The target is the RNA polymerase-binding protein Rnk from Cytophagales.

Target sequence: MNTLIISRLDYQRLQQWIGRAKTDFNFSNNQTNEILRTVNEATLLDPADMPADVVTMNSRVRLTYPESNHTLEVQLVYPELANIEKKRISIFAPLAVAILGCRQGTLTKMNTPNGTVTIKIEEVIYQPEAAGHMAL

Starting nanobody (numbered sequentially along the chain): QVQLAESGGGLVQPGGSLRLSCSASGGFSGADGVGWYRQAPGKQRELVASIEFLVPDSTNYADSVKGRFTISRDNVEKRVYLEMNNLKPEDTAVYYCNARVDGADYWGQGTQVTVSS

Here is the predicted structure of the unmutated complex.
């Protein structure tokens, strides 16, 4: 069983962003509920205690899609910095929800309209907590 | 706030082809996926085809349209297309574009496709 791990700083900031999203008429309860489920199921640690191989906010990660054997490099960001052409994905994107809090080497699933996609966390390339970059 | 617009619908004979187009205000910047849905009179809206922008080779199709319909993205024109070939009377419906942009769902007003001899 893979235990999701989220820093207490990320938890606080995610809750603020979820609160803003609930006031946006285009967000559905389904989207915010998926984020809340992930956050509520996670073990919370202080940033200094985060294992270096956990995907955190602002982490850059390499992913593998085992079914197609493709790879993708993305960075998780808060919505203000999102830019899909530069592979900076918002926490509200299904891919970000699927990988946040996961450890390197684990498999996770992303929901799509027609089913699920399996994703492997191949490598945590950059983690702010491990690099000492606590500014977000 | 994203506004979507569909075009390309119309009347076509069975066996014919149409290409639907979806555009978004400001392009699809920030979108992680687009879907085409359809709704025939008296029926529930159903997913026809979808494309995930971040998942390689992640197009998917309803069984009823596989091999006949193709969803694609044009990054230069900032459009998503649904190529519909070998159209059948049962494809008659209003077709809607849906985009997921920064976690929110946006819908167009729909375009009518009618397949009739």
């Amino acid at each position: 069983m893979n235990t999701l791990i989220i820093s207490r700083l990320d938890y606080q900031r995610l809750q603020q962003w979820i609160g803003r999203a609930k006031t946006d008429f285009n967000f559905s309860n389904n989207q915010t509920n998926e984020i809340l489920r992930t956050v509520n199921e996670a073990t919370l640690l202080d940033p200094a205690d985060m294992p270096a191989d956990v995907v955190t906010m602002n982490s850059r990660v390499r992913l593998t899609y085992p079914e197609s054997n493709h790879t993708l490099e993305v960075q998780l960001v808060y919505p203000e910095l999102a830019n899909i052409e530069k592979k900076r994905i918002s926490i509200f994107a299904p891919l970000a929800v699927a990988i946040l809090g996961c450890r390197q080497g684990t498999l996770t699933k992303m929901n799509t309209p027609n089913g699920t996609v399996t994703i492997k966390i191949e490598e945590v390339i950059y983690q702010p907590e491990a690099a000492g970059h606590m500014a977000l | 706030q994203v506004q979507l617009a569909e075009s390309g619908g119309g009347l076509v004979q069975p066996g014919g082809s149409l290409r639907l187009s979806c555009s978004a205000s400001g392009g699809f910047s920030g979108a992680d996926g687009v879907g085409w849905y359809r709704q025939a009179p008296g029926k529930q809206r159903e997913l026809v085809a979808s494309i995930e922008f971040l998942v390689p080779d992640s197009t998917n199709y309803a069984d009823s349209v596989k091999g006949r319909f193709t969803i694609s993205r044009d990054n230069v024109e900032k459009r998503v297309y649904l190529e519909m070939n070998n159209l059948k009377p049962e494809d008659t419906a209003v077709y809607y574009c849906n985009a997921r942009v920064d976690g929110a769902d946006y819908w167009g007003q729909g375009t009518q496709v009618t397949v009739s001899s």

All structures and binding outcomes here are computer predictions, and none has been measured.

## Mutant 1: Arg100→Asn

Arg100→Asn versus the starting design, our current lead: a large predicted advantage to the lead. Arg100, in CDR3, only grazes the target's Pro94 and Pro113, yet with the shorter, neutral Asn the nanobody cannot be placed reliably. Such light contacts don't explain so large a loss.

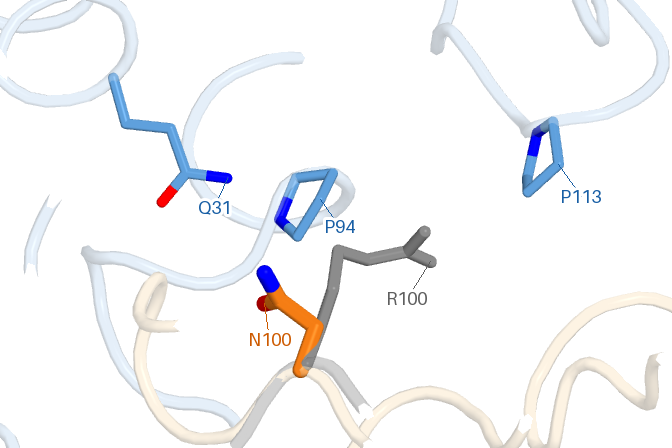
Arg100→Asn, with the old side chain in gray, the new one in orange, and target residues Gln31, Pro94 and Pro113 in blue. Each close-up shows one of several predicted models, with close polar atoms joined by dashes; the text counts only contacts that most of the models share.

## Mutant 2: Asp32→Ile

Here the edit is Asp32→Ile, and the result is a far looser predicted binder than the current lead. This CDR1 aspartate brushes the target's Ile84, Ala93 and Pro94. Those nonpolar neighbors might seem to invite isoleucine, but the mutant has no convincing binding mode.

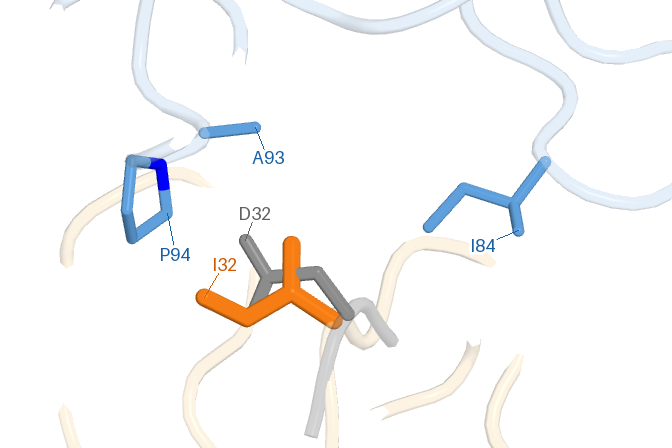
Asp32→Ile laid onto the lead's pose, near target Ile84, Ala93 and Pro94.

## Mutant 3: Val55→Leu

As for Val55→Leu, it weakens predicted affinity. Val55 in CDR2 rests against the target's Tyr65 and Val117, whereas the leucine version has no dependable placement. Both side chains are hydrophobic, so the likely problem is size or shape.

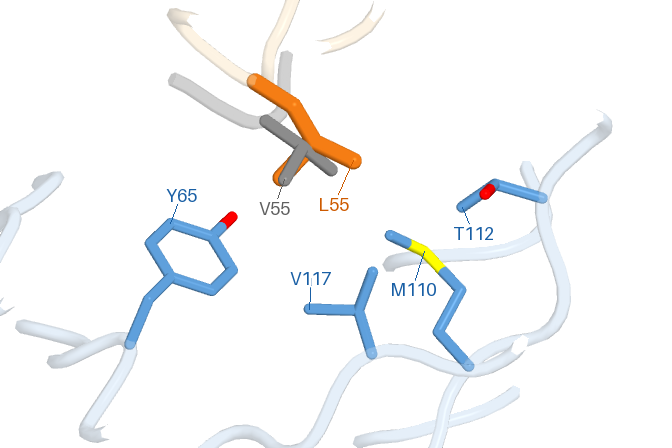
Val55→Leu with target Tyr65, Met110, Thr112 and Val117.

## Mutant 4: Asp105→Ser

Asp105→Ser against the current lead is a tie in predicted binding. This CDR3 position hydrogen bonds to the target's Asn26, backbone to backbone, and serine preserves that bond, which may be why the acid is dispensable. The binder's Arg100 also settles against target Pro113, but the edit is not kept.

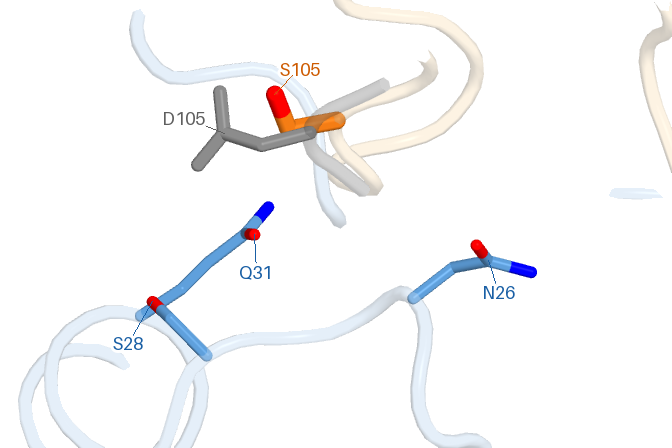
Asp105→Ser beside target Asn26, Ser28 and Gln31.

## Mutant 5: Val55→Tyr

With Val55→Tyr, the nanobody is expected to bind much more loosely than the current lead. Valine's packing against target Tyr65 and Val117 gives way to an uncertain pose. Leucine hurts and the bulkier tyrosine hurts more, which suggests there is little spare room here.

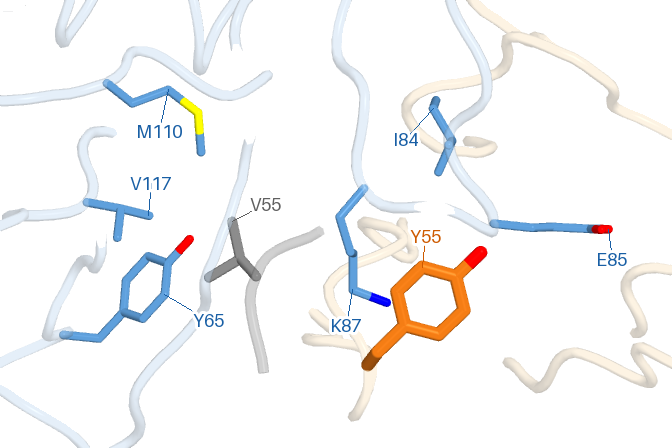
Val55→Tyr laid onto the lead's pose, with target residues including Tyr65, Met110 and Val117.

## Mutant 6: Asp32→Ser

Asp32→Ser lowers computed affinity. In place of aspartate's glancing contacts with target Ile84, Ala93 and Pro94, there is no trustworthy pose to inspect. Small, polar serine costs less than isoleucine, so perhaps aspartate's polarity and charge help shape CDR1.

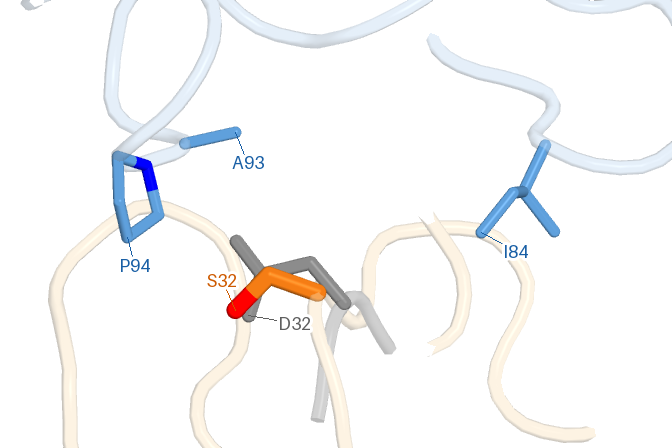
Asp32→Ser near target Ile84, Ala93 and Pro94.

## Mutant 7: Ser50→Tyr

Ser50→Tyr versus the current lead comes out about even in modelled binding. Ser50 in CDR2 hydrogen bonds to the target's Asn114. Tyrosine lies against target Pro113 and Asn114 and has a backbone-mediated hydrogen bond with the latter. The ring apparently fits without adding much, and serine stays.

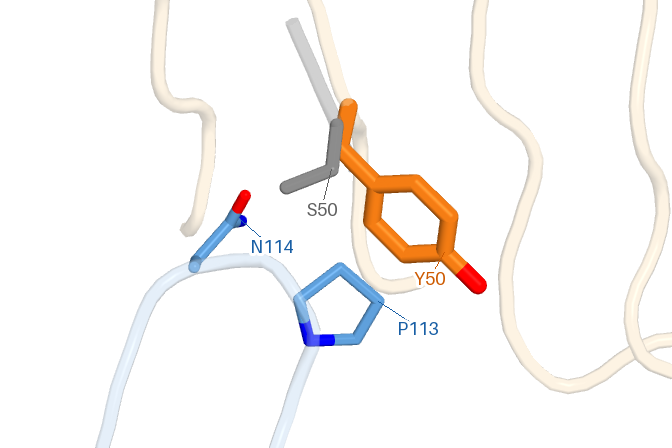
Ser50→Tyr with target Pro113 and Asn114.

## Mutant 8: Arg100→Ile

Next is Arg100→Ile, which gives a much weaker predicted binder than the current lead. Arginine's faint contact with target Pro94 and Pro113 is again replaced by an unresolved pose. A hydrophobic substitute does no better than a polar one, pointing to a need for length or positive charge.

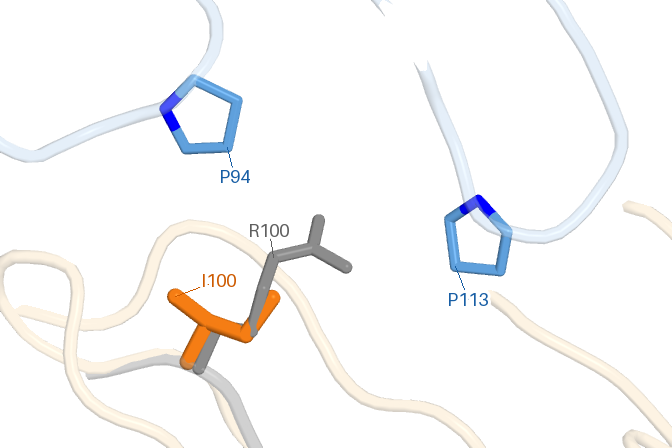
Arg100→Ile beside target Pro94 and Pro113.

## Mutant 9: Gly30→Arg

Gly30→Arg improves predicted affinity, and this mutant becomes the current lead. Gly30 in CDR1 hardly reaches the target's Ile84, while arginine hydrogen bonds to the backbone of target Pro79. A long hydrogen bond donor can reach a carbonyl that glycine cannot, which plausibly outweighs the loss of the backbone bond between binder Asp105 and target Asn26.

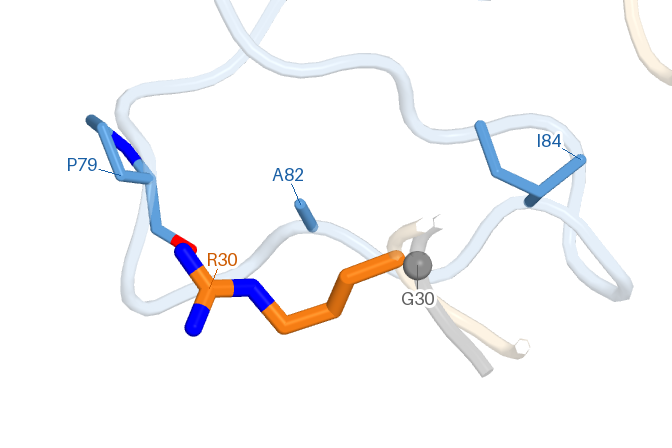
Gly30→Arg with target Pro79, Ala82 and Ile84.

## Mutant 10: Asp105→Asn

Asp105→Asn against the current lead: the predicted advantage goes to the mutant, so Asn105 is carried forward with Arg30. Asp105 only skims the target's Asn26 in the Arg30 design. Asparagine restores the backbone-to-backbone bond, adds another hydrogen bond to that residue's backbone, and bonds to target Gln31. An amide can donate hydrogen bonds where a carboxylate cannot, a likely reason for the gain.

CDR1 adjusts too. Its Ser29 trades a backbone bond with target Ile84 for a hydrogen bond to Glu85, and its Arg30 bonds to the backbone of target Ala82 and leans on Asn83.

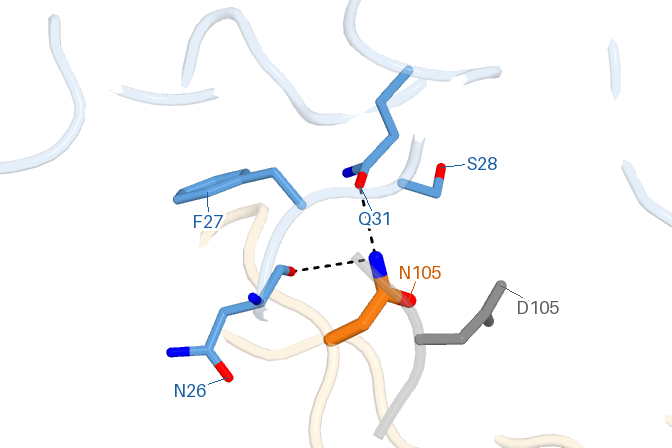
Asp105→Asn with target Asn26, Phe27, Ser28 and Gln31.

## Mutant 11: Arg100→Gly

The edit this time is Arg100→Gly, and the modelled binder is far looser than the current lead. Arg100 now sits against the target's Pro94, and glycine makes no lasting contact. The binder's Ser29 and Arg30 also lose their new interactions, although Ser29 regains its bond with target Ile84 and binder Leu54 meets target Lys87. Glycine may both remove packing and make CDR3 too flexible.

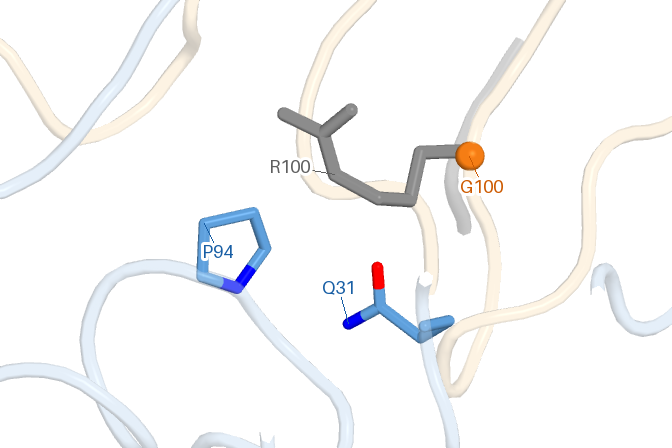
Arg100→Gly near target Gln31 and Pro94.

## Mutant 12: Asn105→Glu

Asn105→Glu sharply weakens expected affinity. Glutamate keeps the backbone-to-backbone bond with the target's Asn26 but loses the other two hydrogen bonds, consistent with the value of a side-chain donor. CDR1 also gives up contacts with target Asn83 and Glu85, and new packing of binder Arg100 on target Pro113 does not compensate.

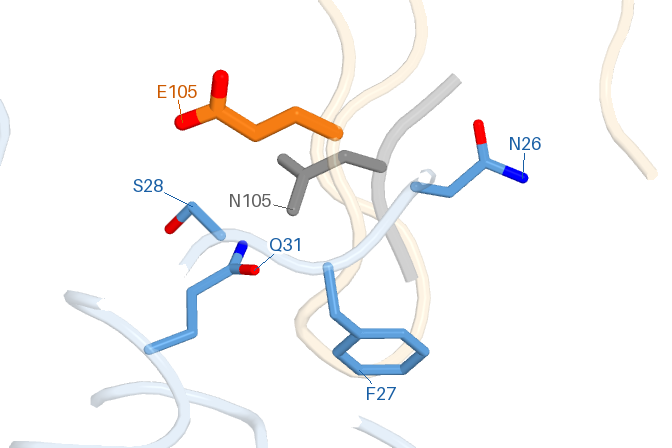
Asn105→Glu with target Asn26, Phe27, Ser28 and Gln31.

## Mutant 13: Asp102→Trp

Between Asp102→Trp and the current lead, predicted binding favors the mutant, which takes over with Arg30 and Asn105 retained. Asp102 in CDR3 touches the target's Ala82 and hydrogen bonds to the backbone of Ile84. Tryptophan instead nestles among target Phe25, Phe27, Pro79, Ser90, Phe92 and Ala93. Covering this mostly nonpolar patch, rich in aromatic rings, with a broad indole probably drives the gain.

The nanobody's pose shifts as well. Its Asp32 now presses on target Pro94, its Ser29 moves from target Glu85 to Asn83 and the Ile84 backbone, and its Arg30 loses the bond to target Ala82.

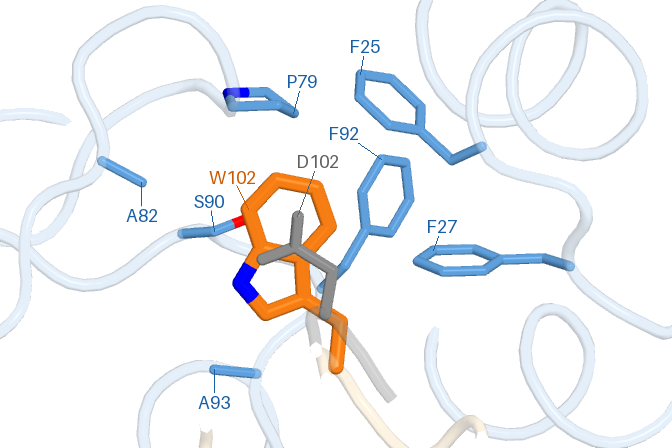
Asp102→Trp, with the old binder laid onto the new pose, among target residues including Phe25, Phe27, Pro79 and Phe92.

## Mutant 14: Glu52→Tyr

Testing Glu52→Tyr yields a much looser predicted binder than the current lead. Glu52 in CDR2 lies at the edge of contact with target Thr112, Pro113 and Asn114, and tyrosine packs against the first two. Binder Phe53 and Ser58 also gain contacts, with target Ile84 and Asn114 respectively.

However, the binder's Asp32, Leu54 and Asp57 come away from the target's Pro94, Leu95 and His70, respectively. The ring seems to win local packing at the expense of the wider fit.

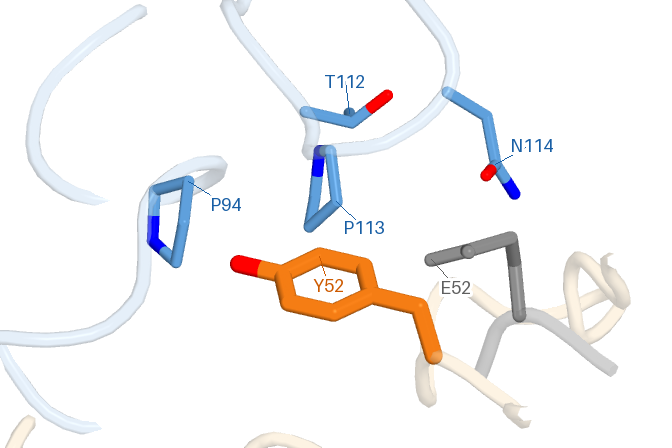
Glu52→Tyr with target Pro94, Thr112, Pro113 and Asn114.

## Mutant 15: Val101→Lys

Val101→Lys reduces modelled affinity. Neither residue at this CDR3 position holds a contact with the target, so the effect is presumably indirect, perhaps through loop shape. The binder's Arg30 gains contacts with target Glu80 and Ala82, while its framework Arg73 loses a salt bridge to target Glu85.

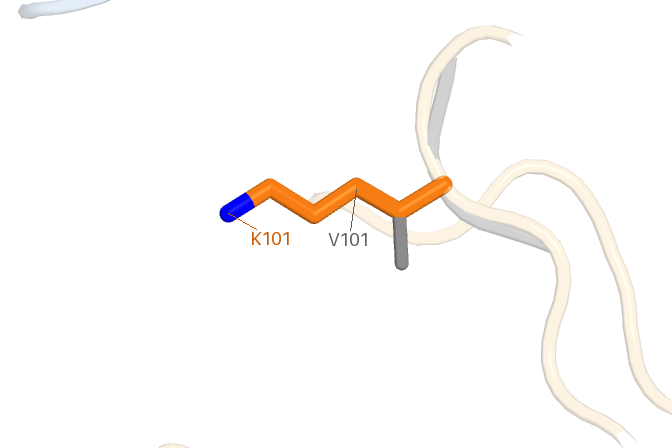
Val101→Lys, with no target residue close enough to be drawn.

## Mutant 16: Arg100→Gly

Arg100→Gly versus the current lead, which now carries Trp102: a wide predicted margin for the lead. Arginine here lies against the target's Pro113, and with glycine no reliable complex emerges. Trp102 evidently does not make Arg100 expendable.

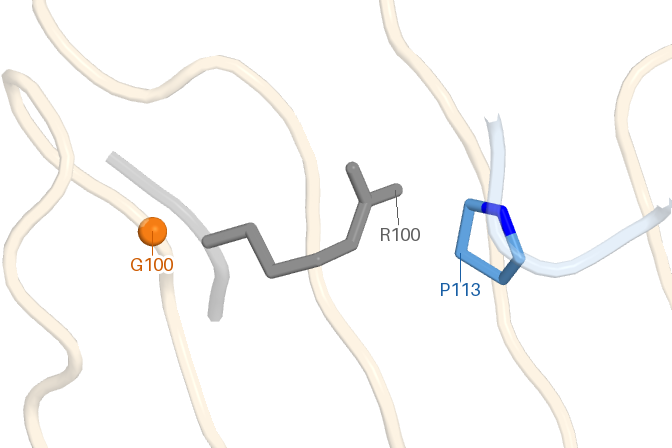
Arg100→Gly beside target Pro113.

## The resulting design

The best design is mutant 13, which combines Gly30→Arg, Asp105→Asn and Asp102→Trp. It is predicted to bind far better than the start, with moderate confidence in the modelled interface.

Final sequence: QVQLAESGGGLVQPGGSLRLSCSASGGFSRADGVGWYRQAPGKQRELVASIEFLVPDSTNYADSVKGRFTISRDNVEKRVYLEMNNLKPEDTAVYYCNARVWGANYWGQGTQVTVSS

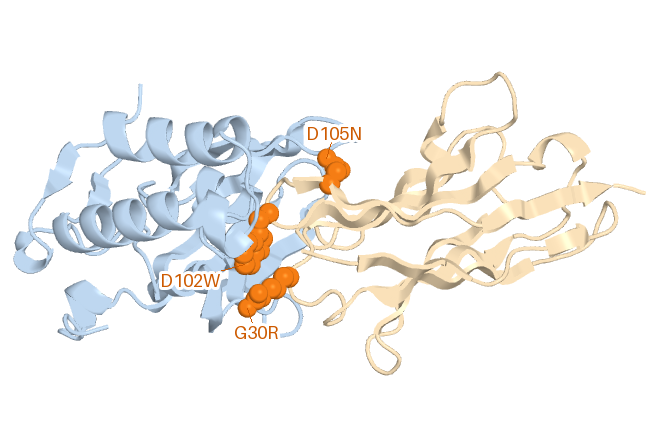
The final complex, with the target in pale blue, the binder in pale orange, and side chains that differ from the start as orange spheres.

## What this target wants

In CDR3, the predictions favor a large aromatic at 102, where tryptophan covers the target's Phe25, Phe27 and Phe92, and arginine at 100, beside target Pro113. They also favor hydrogen bond donors: a long one at binder position 30 and a short amide at 105. Both help when introduced, though neither is among the main contacts of the final, shifted pose.

CDR2 carries much of the rest. Its Leu54, Val55, Pro56 and Asp57 cover the surface around target Tyr65 and His70, with compact valine preferred at 55. Binder Ser50 and Asn60 hydrogen bond to target Asn114, and position 50 also tolerates tyrosine. The binder's Ser29, Arg73 and Asn75 engage target Asn83 through Glu85, while its Asp32 rests on target Pro94.

The predictions argue against replacing the binder's Arg100 or Asp32, adding bulk at 52 or 55, and placing glutamate at 105 or lysine at 101. Several of these positions scarcely touch the target, so sparse contact is no guarantee that a residue is free to change.